Substitutions in a minibinder against a RidA family protein

The target is a RidA family protein from Pedobacter.

Target sequence: MKKISITAIAILFSIASYAQNLNDKPFSAFREAGGLIFLSGQVGVPAPSFDQEVNQVFEKINTILISAGSSMDKIITVTVYLKDFGQYAKFNTLYKNYFKPPFPSRTCIGIAHLPQKASVEITVTARK

Starting binder sequence: QDKMYPLSFGDNAMILIYEEEDEDGNPYYSAVYFGVDKNGNLVEDVIIPPRDSTEEEVYELAAEKLREALQ

Predicted starting complex, target first:
């Protein structure tokens, strides 16, 4: 009798289920109105660390903006949701690497919970 | 030491390769991919391959899945 690898079957099943849940969303990546581009909030999980989670968020924002005919330098306002406000100083150090002065306007709020067990969620509005 | 390699995939998608170390200091790789499809939806997924997969093998798997998701 040959054993079927239960681990291999479980991994394949889990990957398929995960992909289906991520790609069945009741919201757009962005909407455009009045020369402005409004992004849905982005999370950056899974990631190996908080630093890489923040990086993934900004890479997703950049990709969406480019697909919409915009760019990071056209962001006018940023809203940041942080689960652990003890990370605020570290977040600011990471954050400034993604912008050049003058920086966008910004709101940063501490929050109890985010989707997908994320530690950070960010939305932006950009000009086209 | 965790590292991330952002790799553009056309004008509407990205593959991120993560390099992590096991307990013995040997590297292993995973990926996240995301892109905006023709309908304006974000498609995304994670690739967690066997730990002996090479960086190139992980990239090619992510690229294959991303092409399928963007069609």
């Amino acid at each position: 009798m040959k054993k079927i690898s239960i681990t291999a079957i479980a991994i394949l099943f889990s990957i398929a289920s995960y992909a289906q849940n991520l790609n069945d969303k009741p919201f757009s990546a962005f909407r455009e109105a009045g020369g402005l581009i409004f992004l849905s909030g982005q999370v950056g999980v899974p990631a190996p660390s908080f630093d890489q989670e923040v990086n993934q968020v900004f890479e997703k924002i950049n990709t969406i903006l480019i697909s919409a005919g915009s760019s990071m330098d056209k962001i006018i306002t940023v809203t940041v949701y942080l689960k652990d406000f003890g990370q605020y100083a570290k977040f600011n150090t990471l954050y400034k690497n993604y912008f050049k002065p003058p920086f966008p306007s910004r709101t940063c709020i501490g929050i109890a919970h985010l989707p997908q067990k994320a530690s950070v969620e960010i939305t932006v509005t950009a000009r086209k | 030491q965790d590292k991330m390699y952002p790799l553009s995939f056309g004008d509407n998608a990205m593959i991120l390769i993560y390099e992590e170390e096991d307990e013995d200091g040997n590297p292993y790789y995973s990926a996240v991919y995301f892109g905006v499809d023709k309908n304006g939806n974000l498609v995304e997924d994670v690739i967690i391959p066997p730990r002996d997969s090479t960086e190139e093998e992980v990239y090619e798997l992510a690229a294959e899945k991303l092409r399928e998701a963007l069609q």

All structures and binding effects described here are computed predictions, and none has been measured.

1. The first candidate combines D11→N, in a binder loop that grazes target T63, I66 and S67, with E20→R, on the second strand against target P48. It seems from the prediction that the pair is inconsequential for binding, and the starting design remains the current lead. Both new residues keep the old contacts, suggesting that neither contact depends on a negative charge.

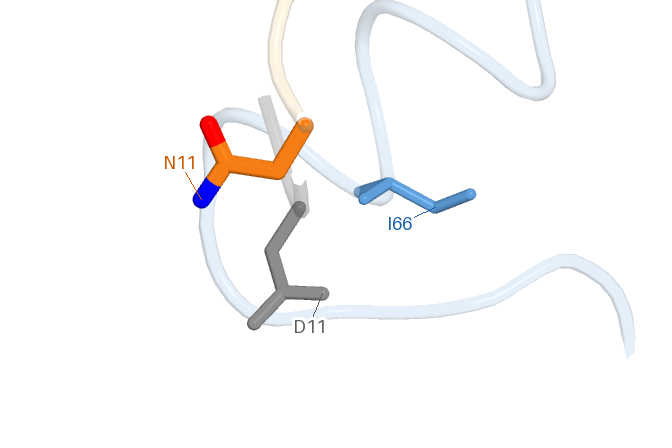
D11→N beside target I66, with the old side chain gray, the new one orange and target residues blue. Each close-up shows one of several predicted models, with close polar atoms joined by dashes; the discussion ignores those that don't recur across predictions.

2. N41→Q lengthens an amide on the binder's fourth strand that only brushes target F27, S28 and A29. Owing to this substitution, the modelled complex strengthens, and the candidate becomes the current lead. Q41 hydrogen-bonds to the backbone of target F27, and the backbone of binder L42 gains a hydrogen bond to target K25. The extra methylene probably brings the amide within reach of this target loop.

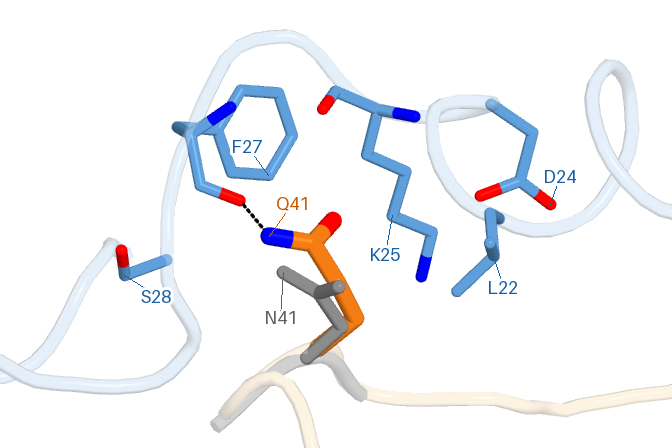
N41→Q with target L22, D24, K25, F27 and S28.

3. D2→R reverses the charge of a binder loop residue in faint contact with target Q52. The change greatly decreases the binder's predicted affinity and is dropped. R2 lies against target P48, while binder V32 loses contact with target P46. The long cation may disturb the fit along this proline-bearing loop.

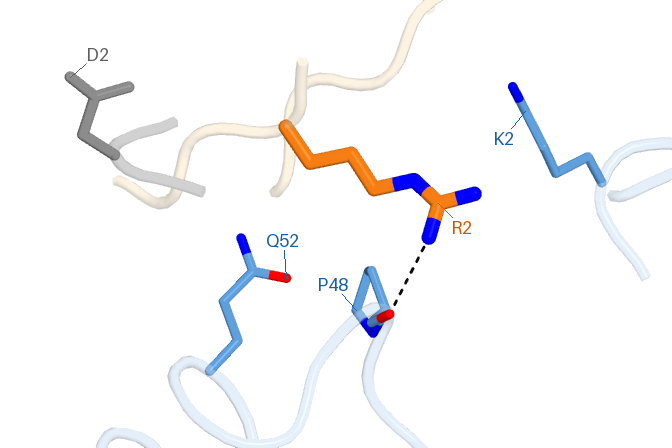
D2→R with target K2, P48 and Q52, the old binder laid onto the new pose.

4. V32→R replaces a small third-strand residue that rests on target P46. In this variant, predicted recognition of the target is far poorer than in the current lead. R32 touches target P46 and Q56 and hydrogen-bonds to Q56 and the backbone of V45 and P46. These bonds probably fail to repay the cost of confining a large, charged group in a space suited to valine.

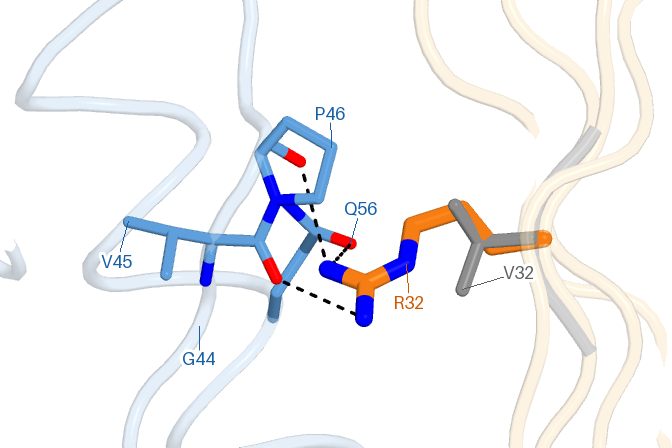
V32→R with target G44, V45, P46 and Q56, the old binder laid onto the new pose.

5. E44→L alters a fourth-strand glutamate that forms salt bridges with target K25 and K60. It seems that this substitution, placed in the current lead, is highly unfavorable to predicted binding. No reliable binding arrangement emerges. Leucine cannot pair with the lysines, so their attraction to the carboxylate likely helps to position the binder.

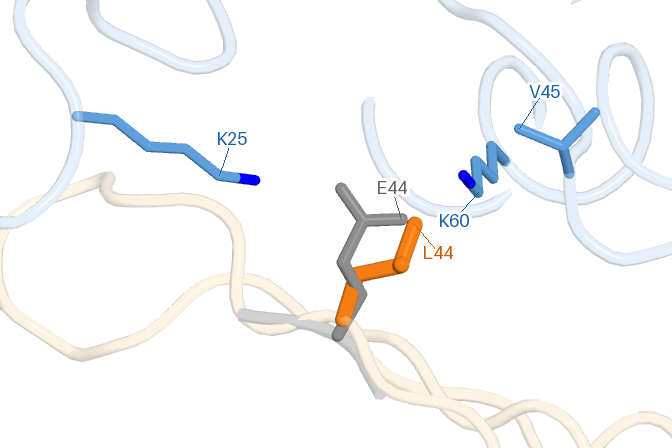
E44→L with target K25, V45 and K60, the variant laid onto the earlier design's pose.

6. L7→F and Y33→W enlarge residues on the binder's first and third strands, neither in consistent contact with the target. Owing to the pair, the modelled complex strengthens, and both substitutions enter the current lead. F7 still has no lasting contact, W33 just reaches target N23, and binder M4 leaves target N55. These contacts do not explain the gain; better packing within the binder is possible, but neither substitution can be credited alone.

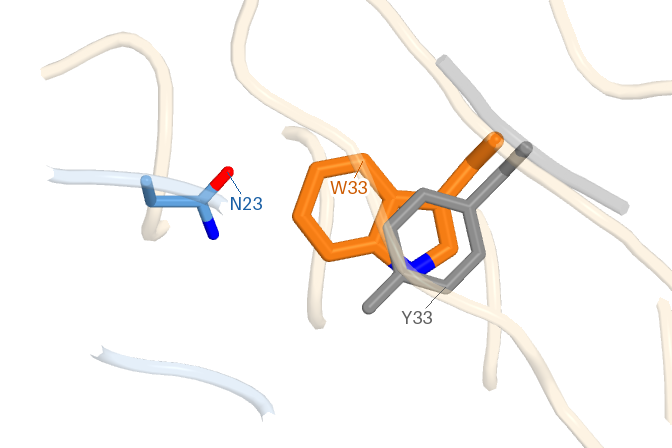
Y33→W beside target N23.

7. W33→N and V43→S put small polar groups at binder strand positions that each skim target N23. Together they decrease the predicted affinity and are not kept. S43 still skims N23, but N33 loses touch. Binder M4 moves from target Q52 to N55, and binder M14 and V32 lose target E59 and Q56, respectively. Such scattered changes may reflect a less well supported binder sheet.

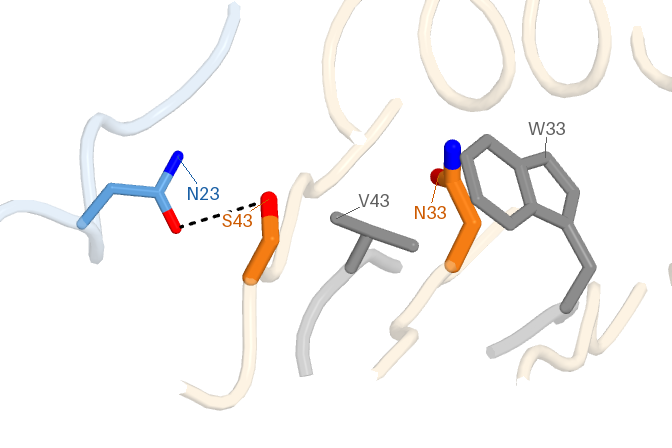
V43→S and W33→N near target N23.

8. L16→H alters a second-strand leucine lying against Q56 and E59 of a target helix. In this variant, computed recognition is much poorer than in the current lead. H16 touches the same residues, but the binder shifts, with its V32 and V46 losing target P46 and its M14 losing target E59. A flat, polar ring probably fits the helix less well than leucine's branched hydrocarbon.

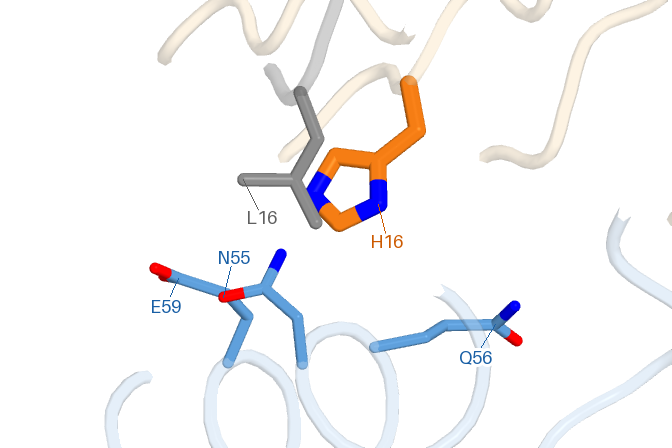
L16→H with target N55, Q56 and E59.

9. L16→N places a small amide at the same site, against target Q56 and E59. It seems to be strongly unfavorable to modelled binding, and leucine stays. N16 hydrogen-bonds to both residues, while binder Y18 moves from target Q52 toward P46 and A47, and binder E20 loses target P48. With the histidine result, this suggests that the site favors nonpolar packing on the carbon portions of these polar target side chains.

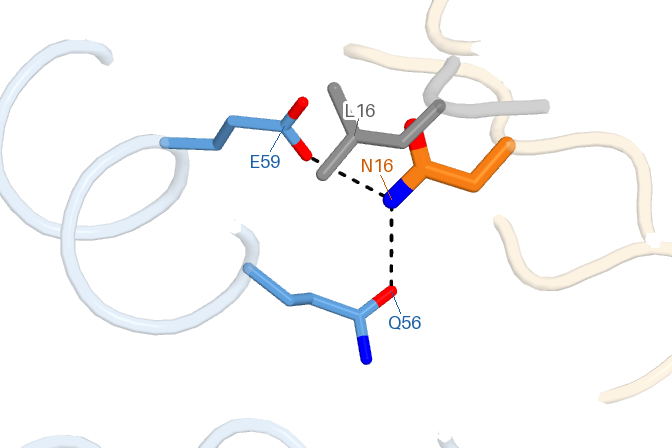
L16→N with target Q56 and E59.

10. Y18→L replaces a second-strand tyrosine that contacts target P48 and Q52 and hydrogen-bonds to Q56. Owing to this substitution, the predicted complex weakens sharply, and tyrosine is retained. L18 keeps only the P48 contact, although binder M4 now reaches target Q56. Leucine apparently lacks the reach and the hydroxyl needed to bridge the target's loop and helix.

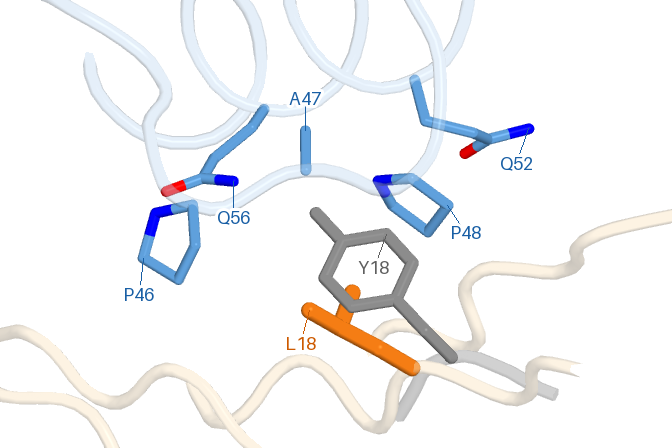
Y18→L with target P46, A47, P48, Q52 and Q56.

11. D11→E lengthens the binder loop residue near target I66 and S67. It comes with E44→V, where the glutamate pairs with target K25 and K60 and its backbone hydrogen-bonds to N23. These changes greatly decrease the expected affinity and are discarded. The complex has no dependable predicted arrangement. Loss of the salt bridges is the likelier cause, given E44→L, though D11→E is untested alone.

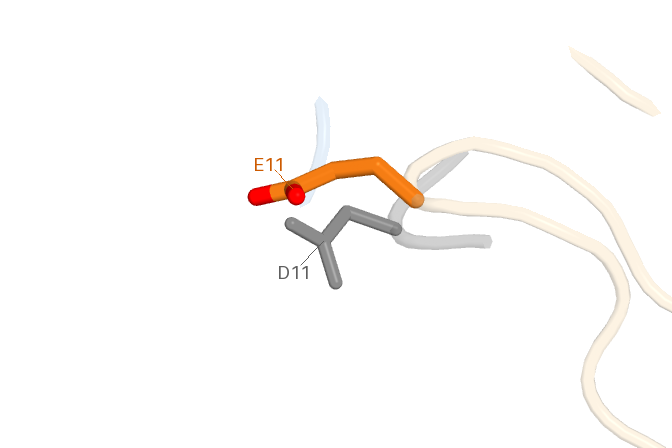
D11→E, the variant laid onto the earlier design's pose, with no target residue close enough to be drawn.

12. V36→A trims a third-strand valine that sits against target I64 and S67. In this variant, predicted recognition falls far below that of the current lead. A36 only grazes target T63 and S67, and a new contact between binder N12 and target S67 does not compensate. Valine's methyl groups probably supply important hydrophobic contact with I64.

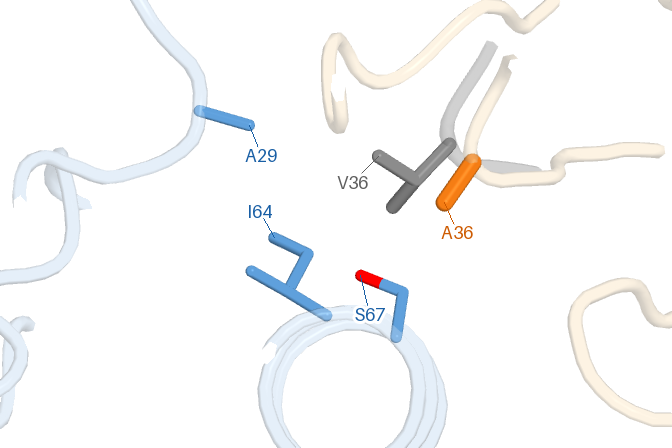
V36→A with target A29, I64 and S67.

13. V32→W and V36→S replace the binder valines that meet target P46 and Q56, and I64 and S67, respectively. It seems from the calculation that the pair is very unfavorable to binding, and neither is kept. The binder's placement becomes uncertain. Either could be responsible, since enlarging residue 32 and shrinking residue 36 have each been costly alone.

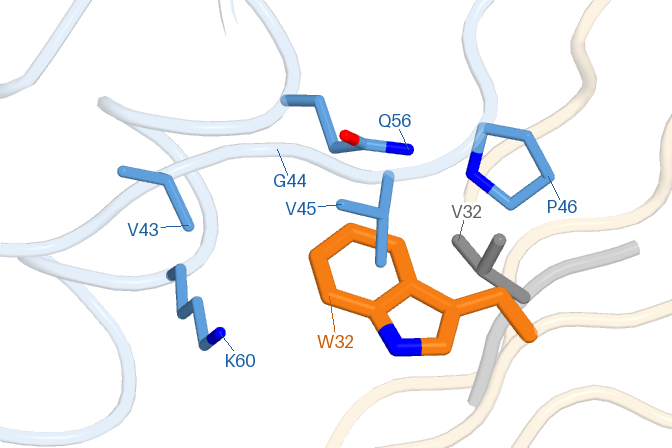
V32→W with target V43, G44, V45, P46, Q56 and K60.

14. D11→Y puts a ring in the binder loop near target I66 and S67, while E44→R reverses the charge that pairs with target K25 and K60. Owing to these substitutions, the modelled complex weakens greatly, and the current lead stands. No trustworthy arrangement is found. Arginine would be expected to repel the lysines, consistent with the other losses of E44, but the tyrosine's share is unknown.

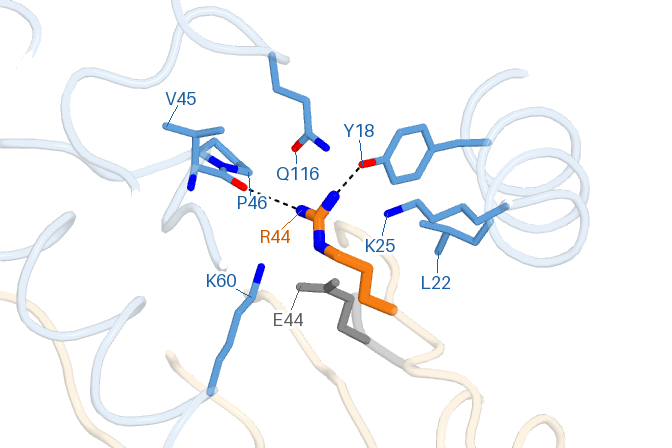
E44→R with nearby target residues, including L22, K25, V45, P46 and K60.

15. L42→Y alters a fourth-strand leucine whose side chain meets target I64 and whose backbone hydrogen-bonds to target K25. The change markedly decreases the binder's predicted affinity and is set aside. Y42 gives up both interactions to lie along target K25, F27, S28 and A29, and binder Q41 loses its hydrogen bond to F27. The ring may be too large for leucine's place and so disturb the adjoining loop contacts.

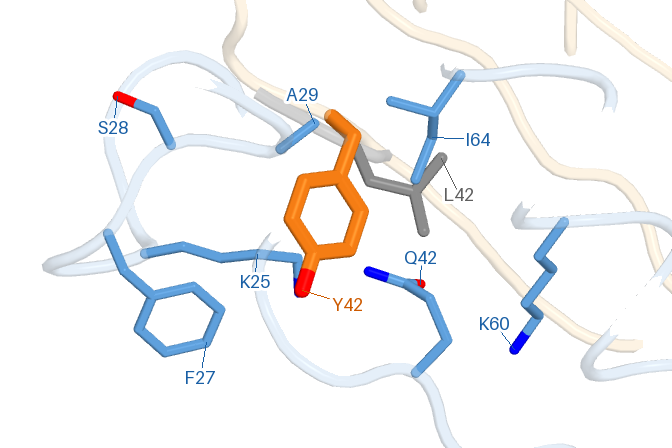
L42→Y with target K25, F27, S28, A29, Q42, K60 and I64.

16. F34→W enlarges the third-strand ring on target E59, K60 and T63, while V46→G removes the fourth-strand side chain on target P46. In this variant, computed recognition is poorer than in the current lead. W34 keeps the old contacts, reaches target Q56 and hydrogen-bonds to T63, whereas G46 has no lasting contact. Lost proline packing and glycine's flexibility could outweigh those additions, but the substitutions are not tested separately.

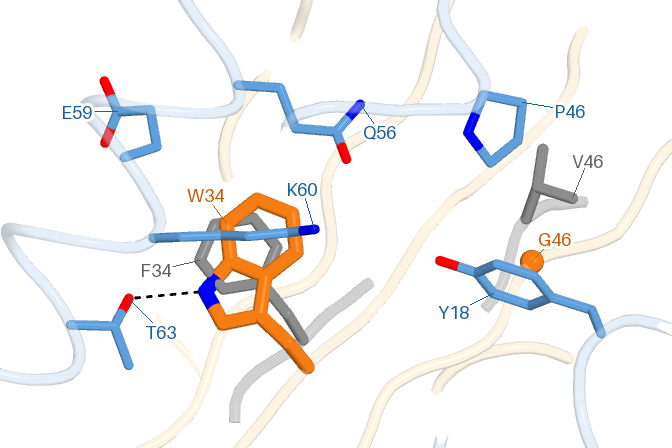
F34→W and V46→G with target residues including P46, Q56, E59, K60 and T63.

17. P6→K replaces a first-strand proline that brushes target E59, and M14→S shortens a second-strand methionine resting on the same glutamate. It seems that the pair is favorable to predicted binding, and both join the current lead. K6 forms a salt bridge with E59, and S14 hydrogen-bonds to target T63. Binder D2 also gains a hydrogen bond to target Q52, and binder V36 reaches target A29, though binder V32 loses target P46. The smaller serine may leave room for the charge pair, but the individual contributions are unresolved.

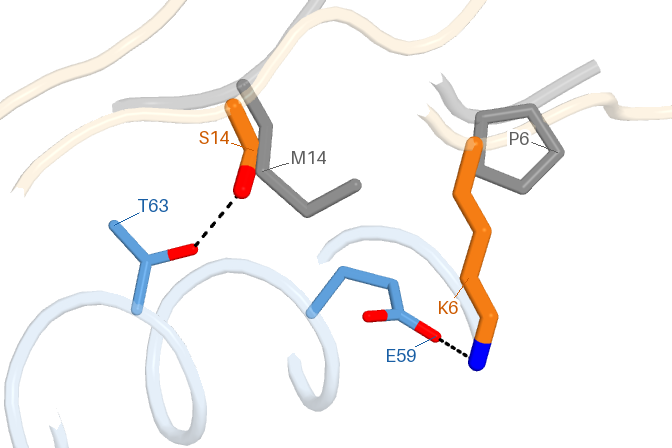
M14→S and P6→K with target E59 and T63.

18. V46→I adds a carbon to the binder valine on target P46. Owing to this substitution, the modelled complex weakens, and valine stays. I46 still meets P46, but binder D2 loses its hydrogen bond to target Q52. The extra bulk may nudge the binder, although the local contacts offer no clear explanation.

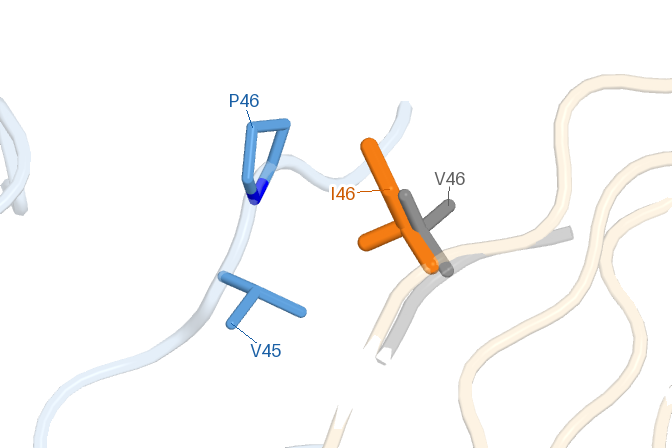
V46→I with target V45 and P46.

19. E20→R reverses the binder's charge beside target P48, and F34→Y adds a hydroxyl to the ring on target E59, K60 and T63. Together they greatly decrease the predicted affinity and are not adopted. Both retain their packing, and Y34 hydrogen-bonds to the backbone of E59, but binder D2 loses its hydrogen bonds to target S49 and Q52. E20→R was tolerated alongside D11→N in the starting design, so a poorly accommodated hydroxyl is a plausible but unproven cause.

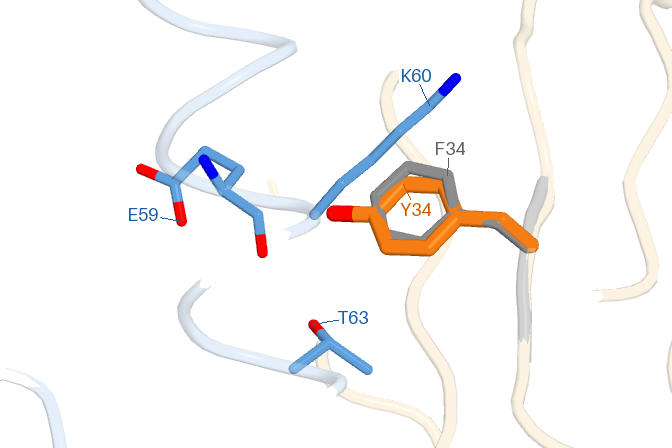
F34→Y with target E59, K60 and T63, the old binder laid onto the new pose.

The best design is candidate 17, which carries P6→K, L7→F, M14→S, Y33→W and N41→Q. Its predicted binding is far better than that of the starting design, and its interface is modelled with confidence.

Final binder sequence: QDKMYKFSFGDNASILIYEEEDEDGNPYYSAVWFGVDKNGQLVEDVIIPPRDSTEEEVYELAAEKLREALQ

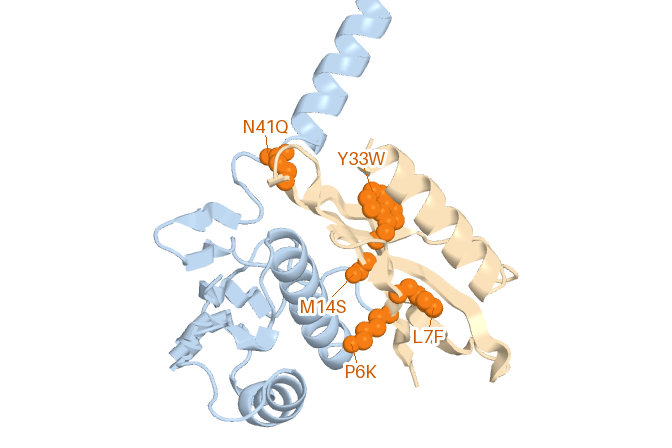
The whole final complex, with the target pale blue, the binder pale orange and side chains that differ from the start as orange spheres.

Against this target, the predictions favor a binder sheet with closely fitting nonpolar side chains along the helix from Q52 to S67. Binder L16 covers target Q56 and E59, binder F34 spans E59, K60 and T63, and binder V36 and L42 meet I64. Valines suit binder positions 32 and 46, near target Q56 and P46, and tyrosine at 18 links target P48 to the helix.

The favored polar groups are a glutamate at binder position 44 for target K25 and K60, and a glutamine at 41 for the backbone around target F27. Lysine at 6 with serine at 14 complements target E59 and T63, and aspartate at 2 serves target S49 and Q52. The combination of F7 and W33 is also favored, despite little direct contact.

The predictions argue against losing the acid at binder position 44, placing arginine at 2, making 16 polar, shrinking 18 or 36, and enlarging 32, 42 or 46. A new hydrogen bond alone is a poor guide, since several candidates gain one while their predicted binding declines.